A surface of prolines, small aliphatic side chains and exposed backbone, with a few charges among them, poses an awkward chemical problem: a binder must cover the nonpolar patches without leaving buried polar groups unpaired. The target here was the head-tail adaptor protein from Rhizorhabdus, and the binder was a 119-residue nanobody. Every structure and every effect on binding came from computational prediction, not measurement.

Target sequence: MLDAVTLERLGDPILYTPSGAGVGSPIPMKAFVDHSEGVESFGATGAIVGERTVELHKTLVPARPDAQCVVRLVDLGQDFTPIDPRSDESGNWWVCKLKLKR

Starting nanobody: QVQLVESGGGLVQAGGSLRLSCAASGSISSFFGAGWYRQAPGKQRELVATIIDGTTILYADSVKGRFTISRDNAKNTVYLQMNSLKPEDTAVYYCRHLPYRDFDLFDYWGQGTQVTVSS

Computed backbone of the complex, before any changes:
């Protein structure tokens, strides 16, 4: 209950497509997204490659995320693949790194 | 128990308009996510429009500028205004409400409402 109120008020809007779901059936939800910045340089322009993570509440995402799932960060308009999914210390959240889906 | 009641579908000539409604039963006063999906014969269901947290709105490219999603939280109802309809919009339209308040995430689909656009 408290997690739901906090997520509703402080979470980021995403679209989540579970593994095996139809491509046209993403689920709108809130999640916590962390944008810990990294910089990947190539040539003179450099690129920022964020070490983004997402926290997905297991009530909203009961199945363990895998590389076939898609996380769309709505504010960025970009799709990501969840990688390295782990349960958090509470056991209520999946914590995933996000890899930009090309 | 949450029930979704869809209405507003029908047969319409190309260029016409329809307004779909999807009401959720119960006293839920807010949604974190709601939206409309459609499935044409022989195709996979696709997201048409979604509204998240009341202000974040997304549309499929094929409907931008013609369709408008809105919601009335007091009535637990989501609307899809469809203007300038094309034969390609012919599909069964489904709504989805995610009433977030108690983490009772009901992945409910409505029964669907048929929209048929004749040329």
């Amino acid at each position: 209950m408290l997690d739901a109120v906090t997520l509703e008020r402080l979470g980021d809007p995403i679209l989540y497509t579970p593994s095996g779901a139809g491509v046209g059936s993403p689920i709108p939800m809130k999640a916590f997204v962390d944008h810990s910045e990294g910089v990947e340089s190539f040539g003179a322009t450099g690129a920022i490659v964020g070490e983004r993570t997402v926290e997905l509440h297991k009530t909203l995402v009961p199945a363990r995320p895998d590389a076939q799932c898609v996380v769309r960060l709505v504010d960025l308009g970009q799709d990501f693949t969840p990688i390295d999914p782990r349960s958090d210390e509470s056991g209520n959240w999946w914590v995933c790194k996000l890899k930009l889906k090309r | 128990q949450v029930q979704l009641v869809e209405s507003g579908g029908g047969l319409v000539q190309a260029g016409g308009s329809l307004r779909l409604s999807c009401a959720a039963s119960g006293s839920i006063s807010s949604f974190f996510g709601a939206g409309w999906y459609r499935q044409a014969p022989g195709k996979q269901r696709e997201l048409v429009a979604t509204i998240i947290d009341g202000t974040t709105i997304l549309y499929a490219d094929s409907v931008k500028g013609r369709f408008t999603i809105s919601r009335d939280n007091a009535k637990n109802t989501v609307y899809l205004q469809m203007n300038s309809l094309k034969p390609e919009d012919t599909a069964v339209y489904y709504c989805r409400h995610l009433p977030y308040r108690d983490f009772d995430l009901f992945d409910y689909w409505g029964q669907g409402t048929q929209v048929t656009v004749s040329s």

Numbering runs sequentially along each chain rather than following an antibody scheme. In the starting model, the nanobody's framework lay against target Gly24 to Pro26, CDR1 and CDR2 met target Pro28 and Lys30, and CDR3 reached target Leu7 and Leu60. Each variant was made from the best design so far, called the parent, and compared with it.

Serine 30 to glutamate with threonine 50 to aspartate was predicted to reduce binding sharply. Ser30 in CDR1 had made no steady contact, while Thr50 in CDR2 had grazed target Leu15 and Pro28. The variant could not be placed with confidence. A carboxylate beside those nonpolar residues may have been costly, though neither edit was tested alone.

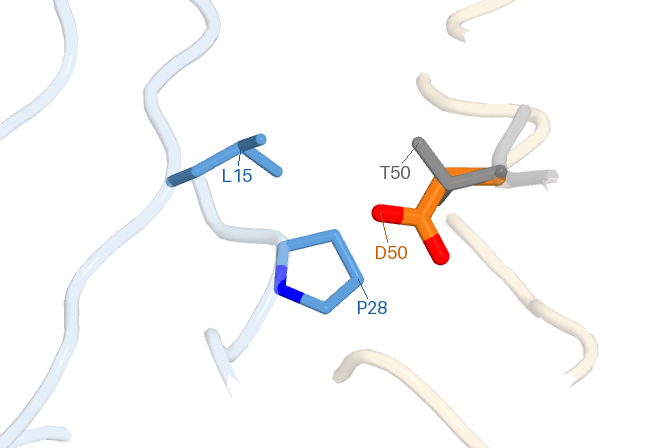
Threonine 50 to aspartate, overlaid on the parent's pose near target Leu15 and Pro28, with the old side chain gray, the new one orange and target residues blue. Here and below, any dashes link polar atoms that lie close in one sampled model; the description keeps to bonds found in a majority of the models.

The predicted binding call for leucine 98 to valine with aspartate 102 to asparagine, both in CDR3, was essentially no change. Valine rested on target Pro28 as leucine had, and neither residue at 102 made lasting contact. The parent was retained.

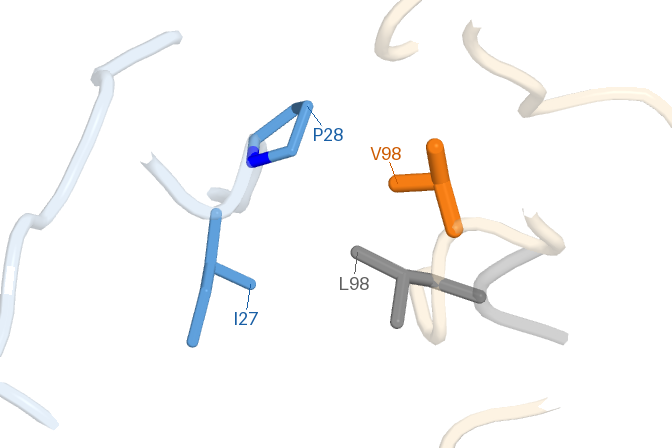
Leucine 98 to valine, with target Ile27 and Pro28.

Modelling arginine 96 to aspartate with tyrosine 100 to aspartate suggested far poorer binding. In CDR3, Arg96 had hydrogen-bonded to the backbone of target Pro26, and Tyr100 had covered target Leu7 and Leu60. No reliable pose emerged. Aspartate can neither donate that bond nor supply that nonpolar surface, so either edit could have been responsible.

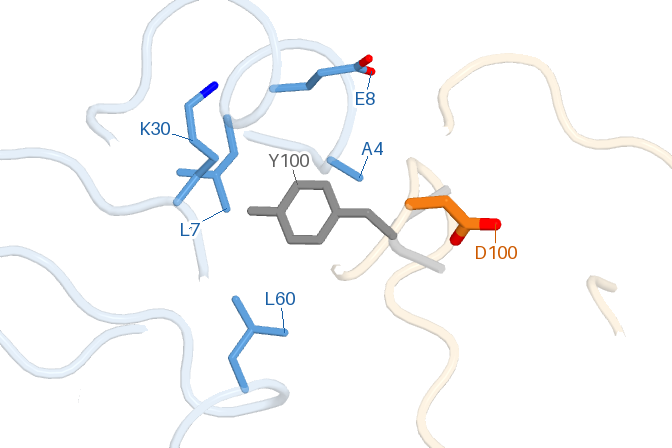
Tyrosine 100 to aspartate, with target Ala4, Leu7, Glu8, Lys30 and Leu60.

Isoleucine 52 to leucine in CDR2 brought predicted binding down. Ile52 had sat against target Pro13 and Pro28, and the leucine variant had no dependable pose. Since the two are isomers, shape was the likely issue in this arrangement.

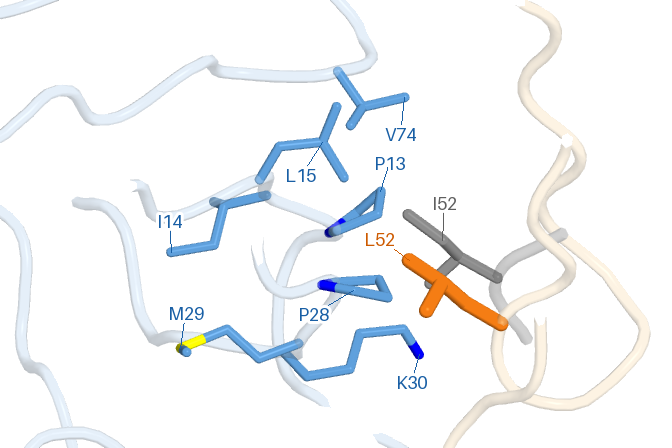
Isoleucine 52 to leucine, with target Pro13 to Leu15, Pro28 to Lys30 and Val74.

With phenylalanine 32 to tyrosine and glycine 33 to alanine in CDR1, predicted binding improved, and this variant became the parent. Phe32 had leaned on target Lys30. In a shifted pose, Tyr32 lay against target Met29 and Leu60 and hydrogen-bonded to the Lys30 backbone, plausibly through its added hydroxyl. Ala33, like the glycine, only brushed target Pro28.

The shift also moved binder Ile52 from target Pro13 to Met29 and brought binder Thr50 onto target Pro28. Target Lys30 exchanged a salt bridge with binder Asp53 for a hydrogen bond with binder Thr56. The credit could not be divided between the edits.

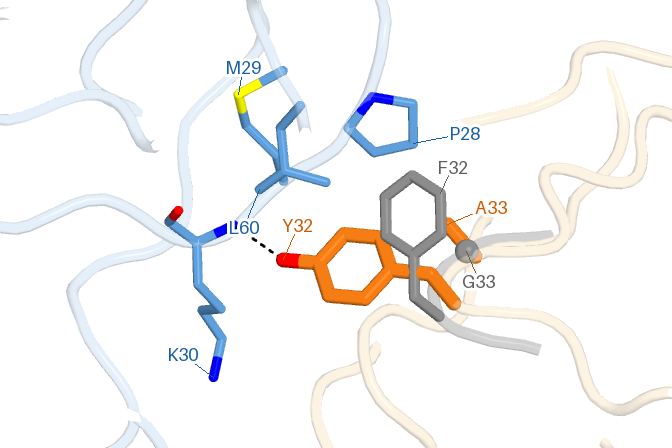
Phenylalanine 32 to tyrosine and glycine 33 to alanine, with the old binder overlaid on the new pose, near target Pro28, Met29, Lys30 and Leu60.

In this parent, isoleucine 52 to leucine was predicted to leave binding about the same, and was not kept. Leucine preserved the contacts with target Pro28 and Met29 and also reached Lys30. The shifted pose apparently accommodated a shape that the original had not.

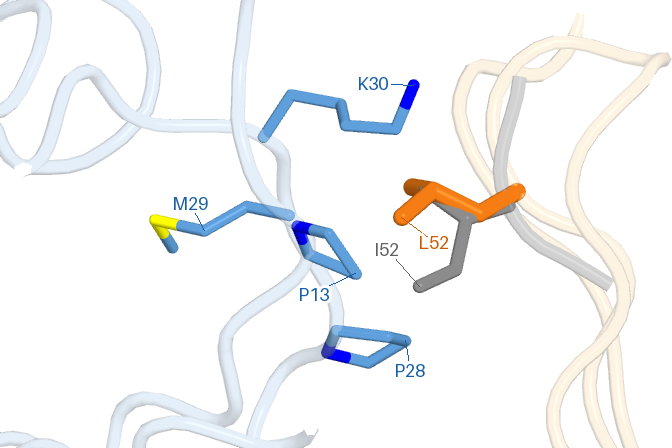
Isoleucine 52 to leucine, with target Pro13, Pro28, Met29 and Lys30.

The predicted call for aspartate 53 to proline was a loss. Asp53 had no persistent contact in this parent, whereas proline touched target Glu8 and made a backbone hydrogen bond to Lys30. However, binder Thr56 let go of Lys30 and neighboring contacts were reshuffled. Proline's rigid backbone may have distorted CDR2.

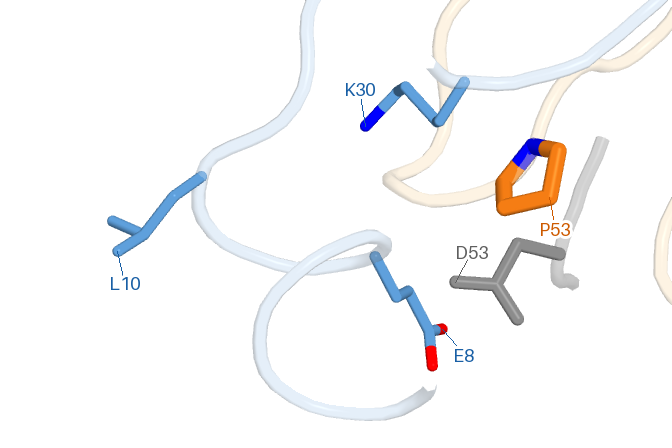
Aspartate 53 to proline, with target Glu8, Leu10 and Lys30.

Modelling tyrosine 32 to phenylalanine with threonine 55 to tryptophan suggested much poorer binding. The pose moved, and Phe32 settled on target Leu7 and Lys30 without the backbone hydrogen bond. Binder Ile52 left target Met29, and binder Thr56 left Lys30. Position 55 made no stable contact before or after. This fitted a role for the tyrosine hydroxyl, although the bulky tryptophan could also have contributed.

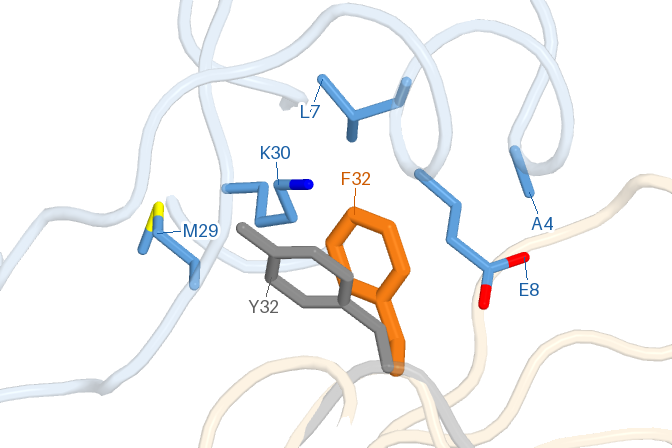
Tyrosine 32 to phenylalanine, with the old binder overlaid on the new pose, near target Ala4, Leu7, Glu8, Met29 and Lys30.

Threonine 56 to aspartate took predicted binding below the parent's. A hydrogen bond to target Lys30 became a salt bridge, and Asp56 touched target Pro13 while binder Leu58 lost it. The ion pair may not have repaid the cost of stripping water from a carboxylate beside proline.

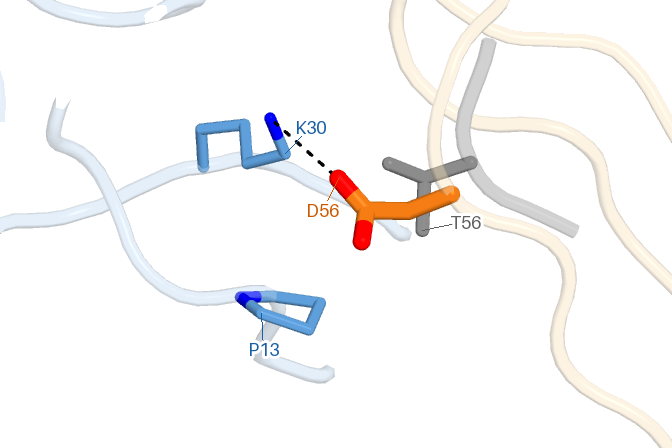
Threonine 56 to aspartate, with target Pro13 and Lys30.

With tyrosine 100 to isoleucine and phenylalanine 103 to aspartate, predicted binding improved greatly, giving a new parent. In the previous parent, both CDR3 rings only skimmed target Thr59. Ile100 made firmer contact with it, while Asp103 remained marginal. Shedding poorly seated aromatics may have helped, but these small contact changes did not explain so large a gain.

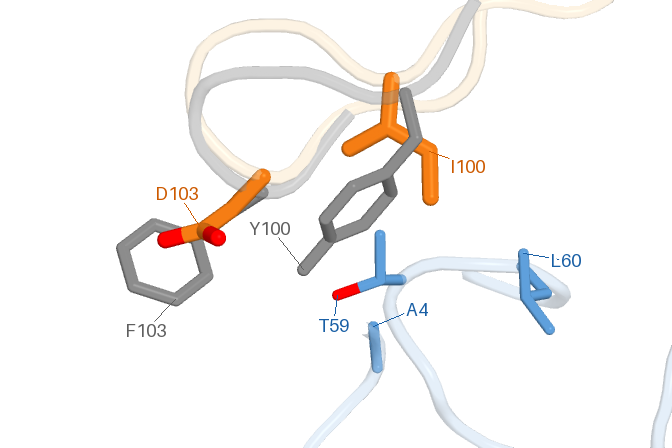
Tyrosine 100 to isoleucine and phenylalanine 103 to aspartate, with target Ala4, Thr59 and Leu60.

Arginine 96 to glutamine with leucine 98 to histidine was predicted to reduce binding severely. Arg96 had bonded to the backbone of target Ser25 and Pro26, but the shorter glutamine merely grazed Pro28. His98 traded leucine's packing on target Pro28 for a bond to its backbone and contact with Leu60. The pose shifted, and binder Tyr32 lost its hydrogen bond to target Lys30. The new polar contacts apparently could not replace the old anchors.

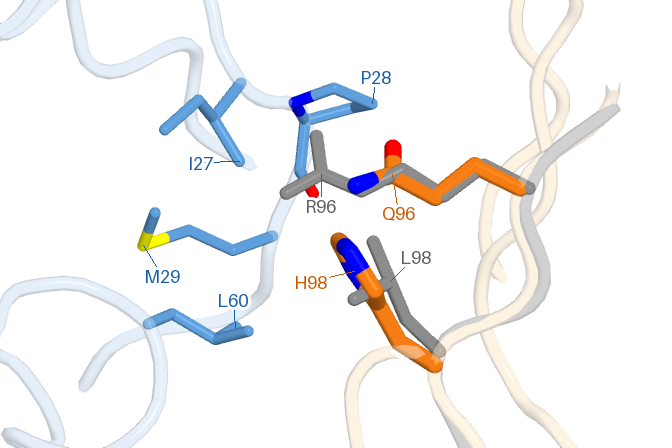
Leucine 98 to histidine and arginine 96 to glutamine, with the old binder overlaid on the new pose, near target Ile27, Pro28, Met29 and Leu60.

The predicted call for aspartate 103 to threonine with leucine 105 to glutamate was a large loss. Asp103 had lightly touched target Thr59 and Leu105 had covered target Leu60, but neither replacement held a contact. Binder Ile100 also left Thr59, and binder Asp53 came close to the like charge of target Glu8. Replacing a leucine pairing with a charge was a plausible cause, though it was not isolated.

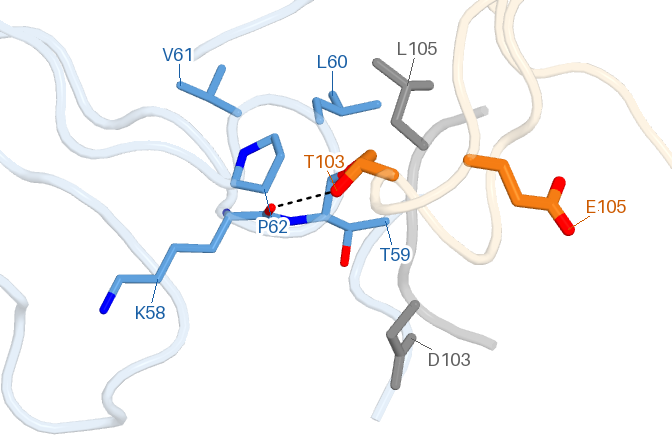
Aspartate 103 to threonine and leucine 105 to glutamate, with the old binder overlaid on the new pose, near target Lys58 to Pro62.

Modelling isoleucine 52 to tyrosine with leucine 98 to glutamate pointed to far weaker binding. Both original residues had lain on target Pro28, with Ile52 also on Met29, and the variant found no trustworthy pose. Extra bulk, charge against the proline ring, or both may have been to blame.

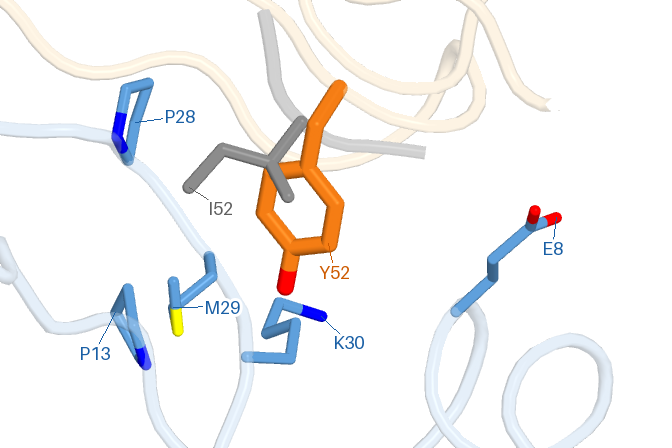
Isoleucine 52 to tyrosine, overlaid on the parent's pose near target Glu8, Pro13, Pro28, Met29 and Lys30.

Aspartate 53 to glutamate with arginine 96 to valine sent predicted binding far down. In this parent, Asp53 lay against target Glu8 and formed a salt bridge with Lys30. The variant's placement was uncertain. Glutamate kept the charge, but valine could not make arginine's bonds to the target backbone, making position 96 the likelier suspect.

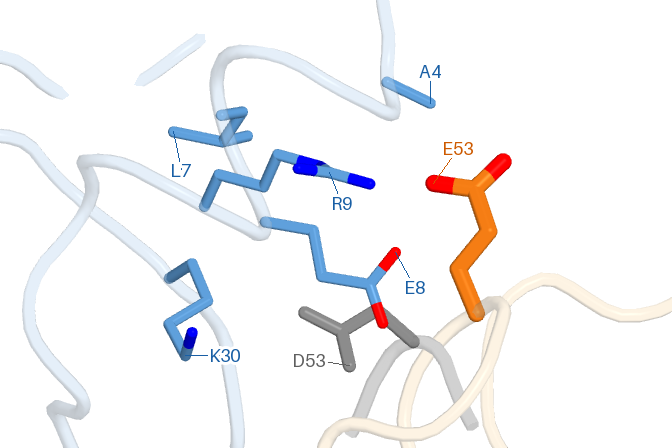
Aspartate 53 to glutamate, with target Ala4, Leu7, Glu8, Arg9 and Lys30.

With aspartate 53 to tyrosine, predicted binding improved, and the edit was carried forward. Tyr53 gave up the salt bridge and lay on Ala4 and Val5 of the target's N-terminal helix. Binder Thr55 gained a hydrogen bond to target Glu8, while binder Tyr32 reached target Leu2 and binder Asp103 bonded to its backbone. Covering the helix and removing an acid beside Glu8 probably outweighed the lost ion pair, without proline's backbone constraint.

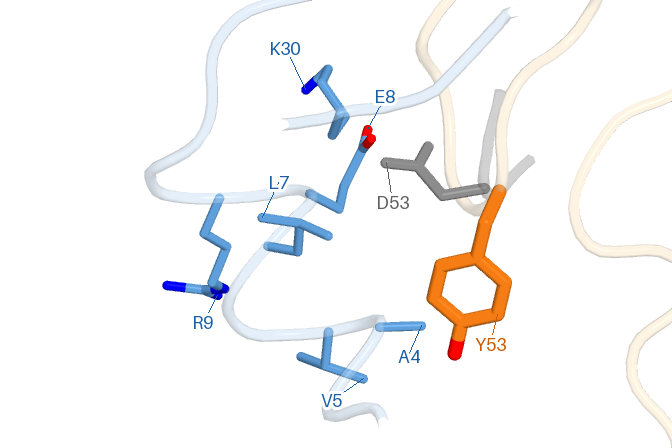
Aspartate 53 to tyrosine, with target Ala4, Val5, Leu7, Glu8, Arg9 and Lys30.

Aspartate 104 to glutamate in CDR3 was predicted to make little difference, so the parent stayed. Both acids only skirted target Thr59, and the extra methylene found no new partner.

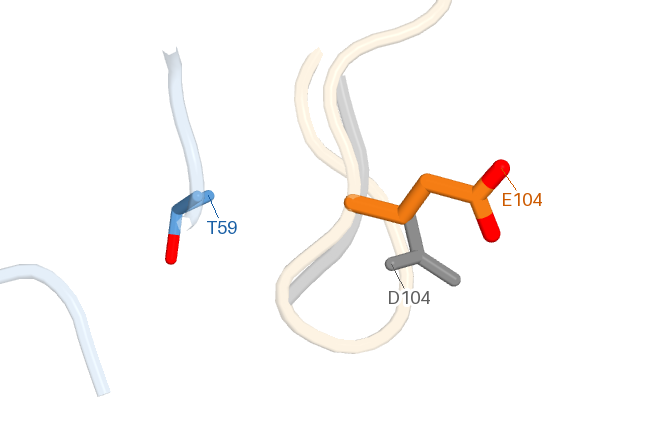
Aspartate 104 to glutamate, with target Thr59.

The predicted call for glycine 54 to histidine was also no real change, and it was not kept. Glycine had just touched target Glu8. His54 bonded to it through the backbone, which needs no imidazole, and binder Tyr32 gained contact with target Ala4, neither to evident benefit.

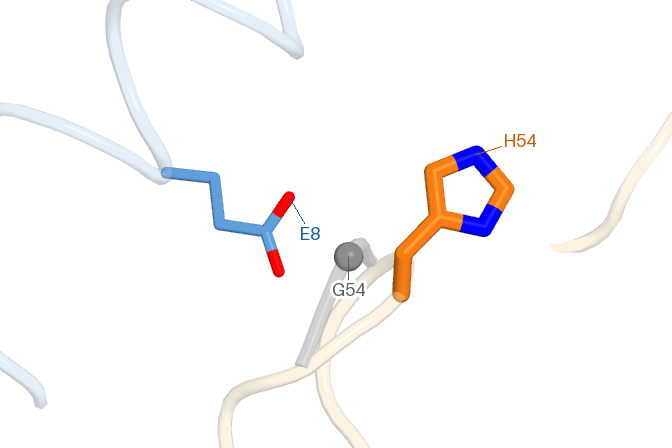
Glycine 54 to histidine, with target Glu8.

The best design overall carried Tyr32, Ala33, Tyr53, Ile100 and Asp103. Its interface was modelled with confidence, and its predicted binding was far better than the starting nanobody's.

Final nanobody: QVQLVESGGGLVQAGGSLRLSCAASGSISSFYAAGWYRQAPGKQRELVATIIYGTTILYADSVKGRFTISRDNAKNTVYLQMNSLKPEDTAVYYCRHLPIRDDDLFDYWGQGTQVTVSS

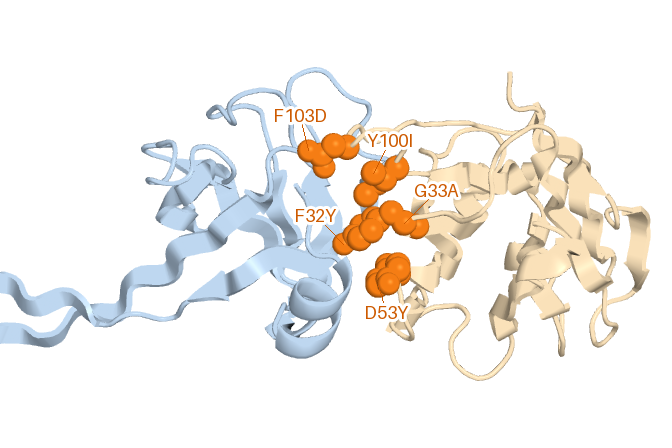
The final complex, with the target pale blue, the binder pale orange and side chains that differ from the start as orange spheres.

For this target, the predictions favored aliphatic cover for Pro28, Met29 and Leu60, supplied by binder Ile52, Leu98 and Leu105. They favored hydrogen-bond donors aimed at exposed target backbone: Tyr32 at Lys30, and Arg96 at Ser25 and Pro26, supported by framework Tyr37. Tyrosine at binder 53 suited the target helix, and neutral threonines at 55 and 56 served target Glu8 and Lys30. Near target Thr59, the pairing of binder Ile100 and Asp103 was preferred to two aromatics.

The predictions argued against proline at binder 53, against replacing Arg96, and against acids at binder 50, 98 and 105 beside nonpolar target residues, though only the proline was tested alone. A salt bridge to target Lys30 was not worth pursuing for its own sake: gaining one at binder 56 came with weaker predicted binding, and surrendering one at 53 for tyrosine came with stronger.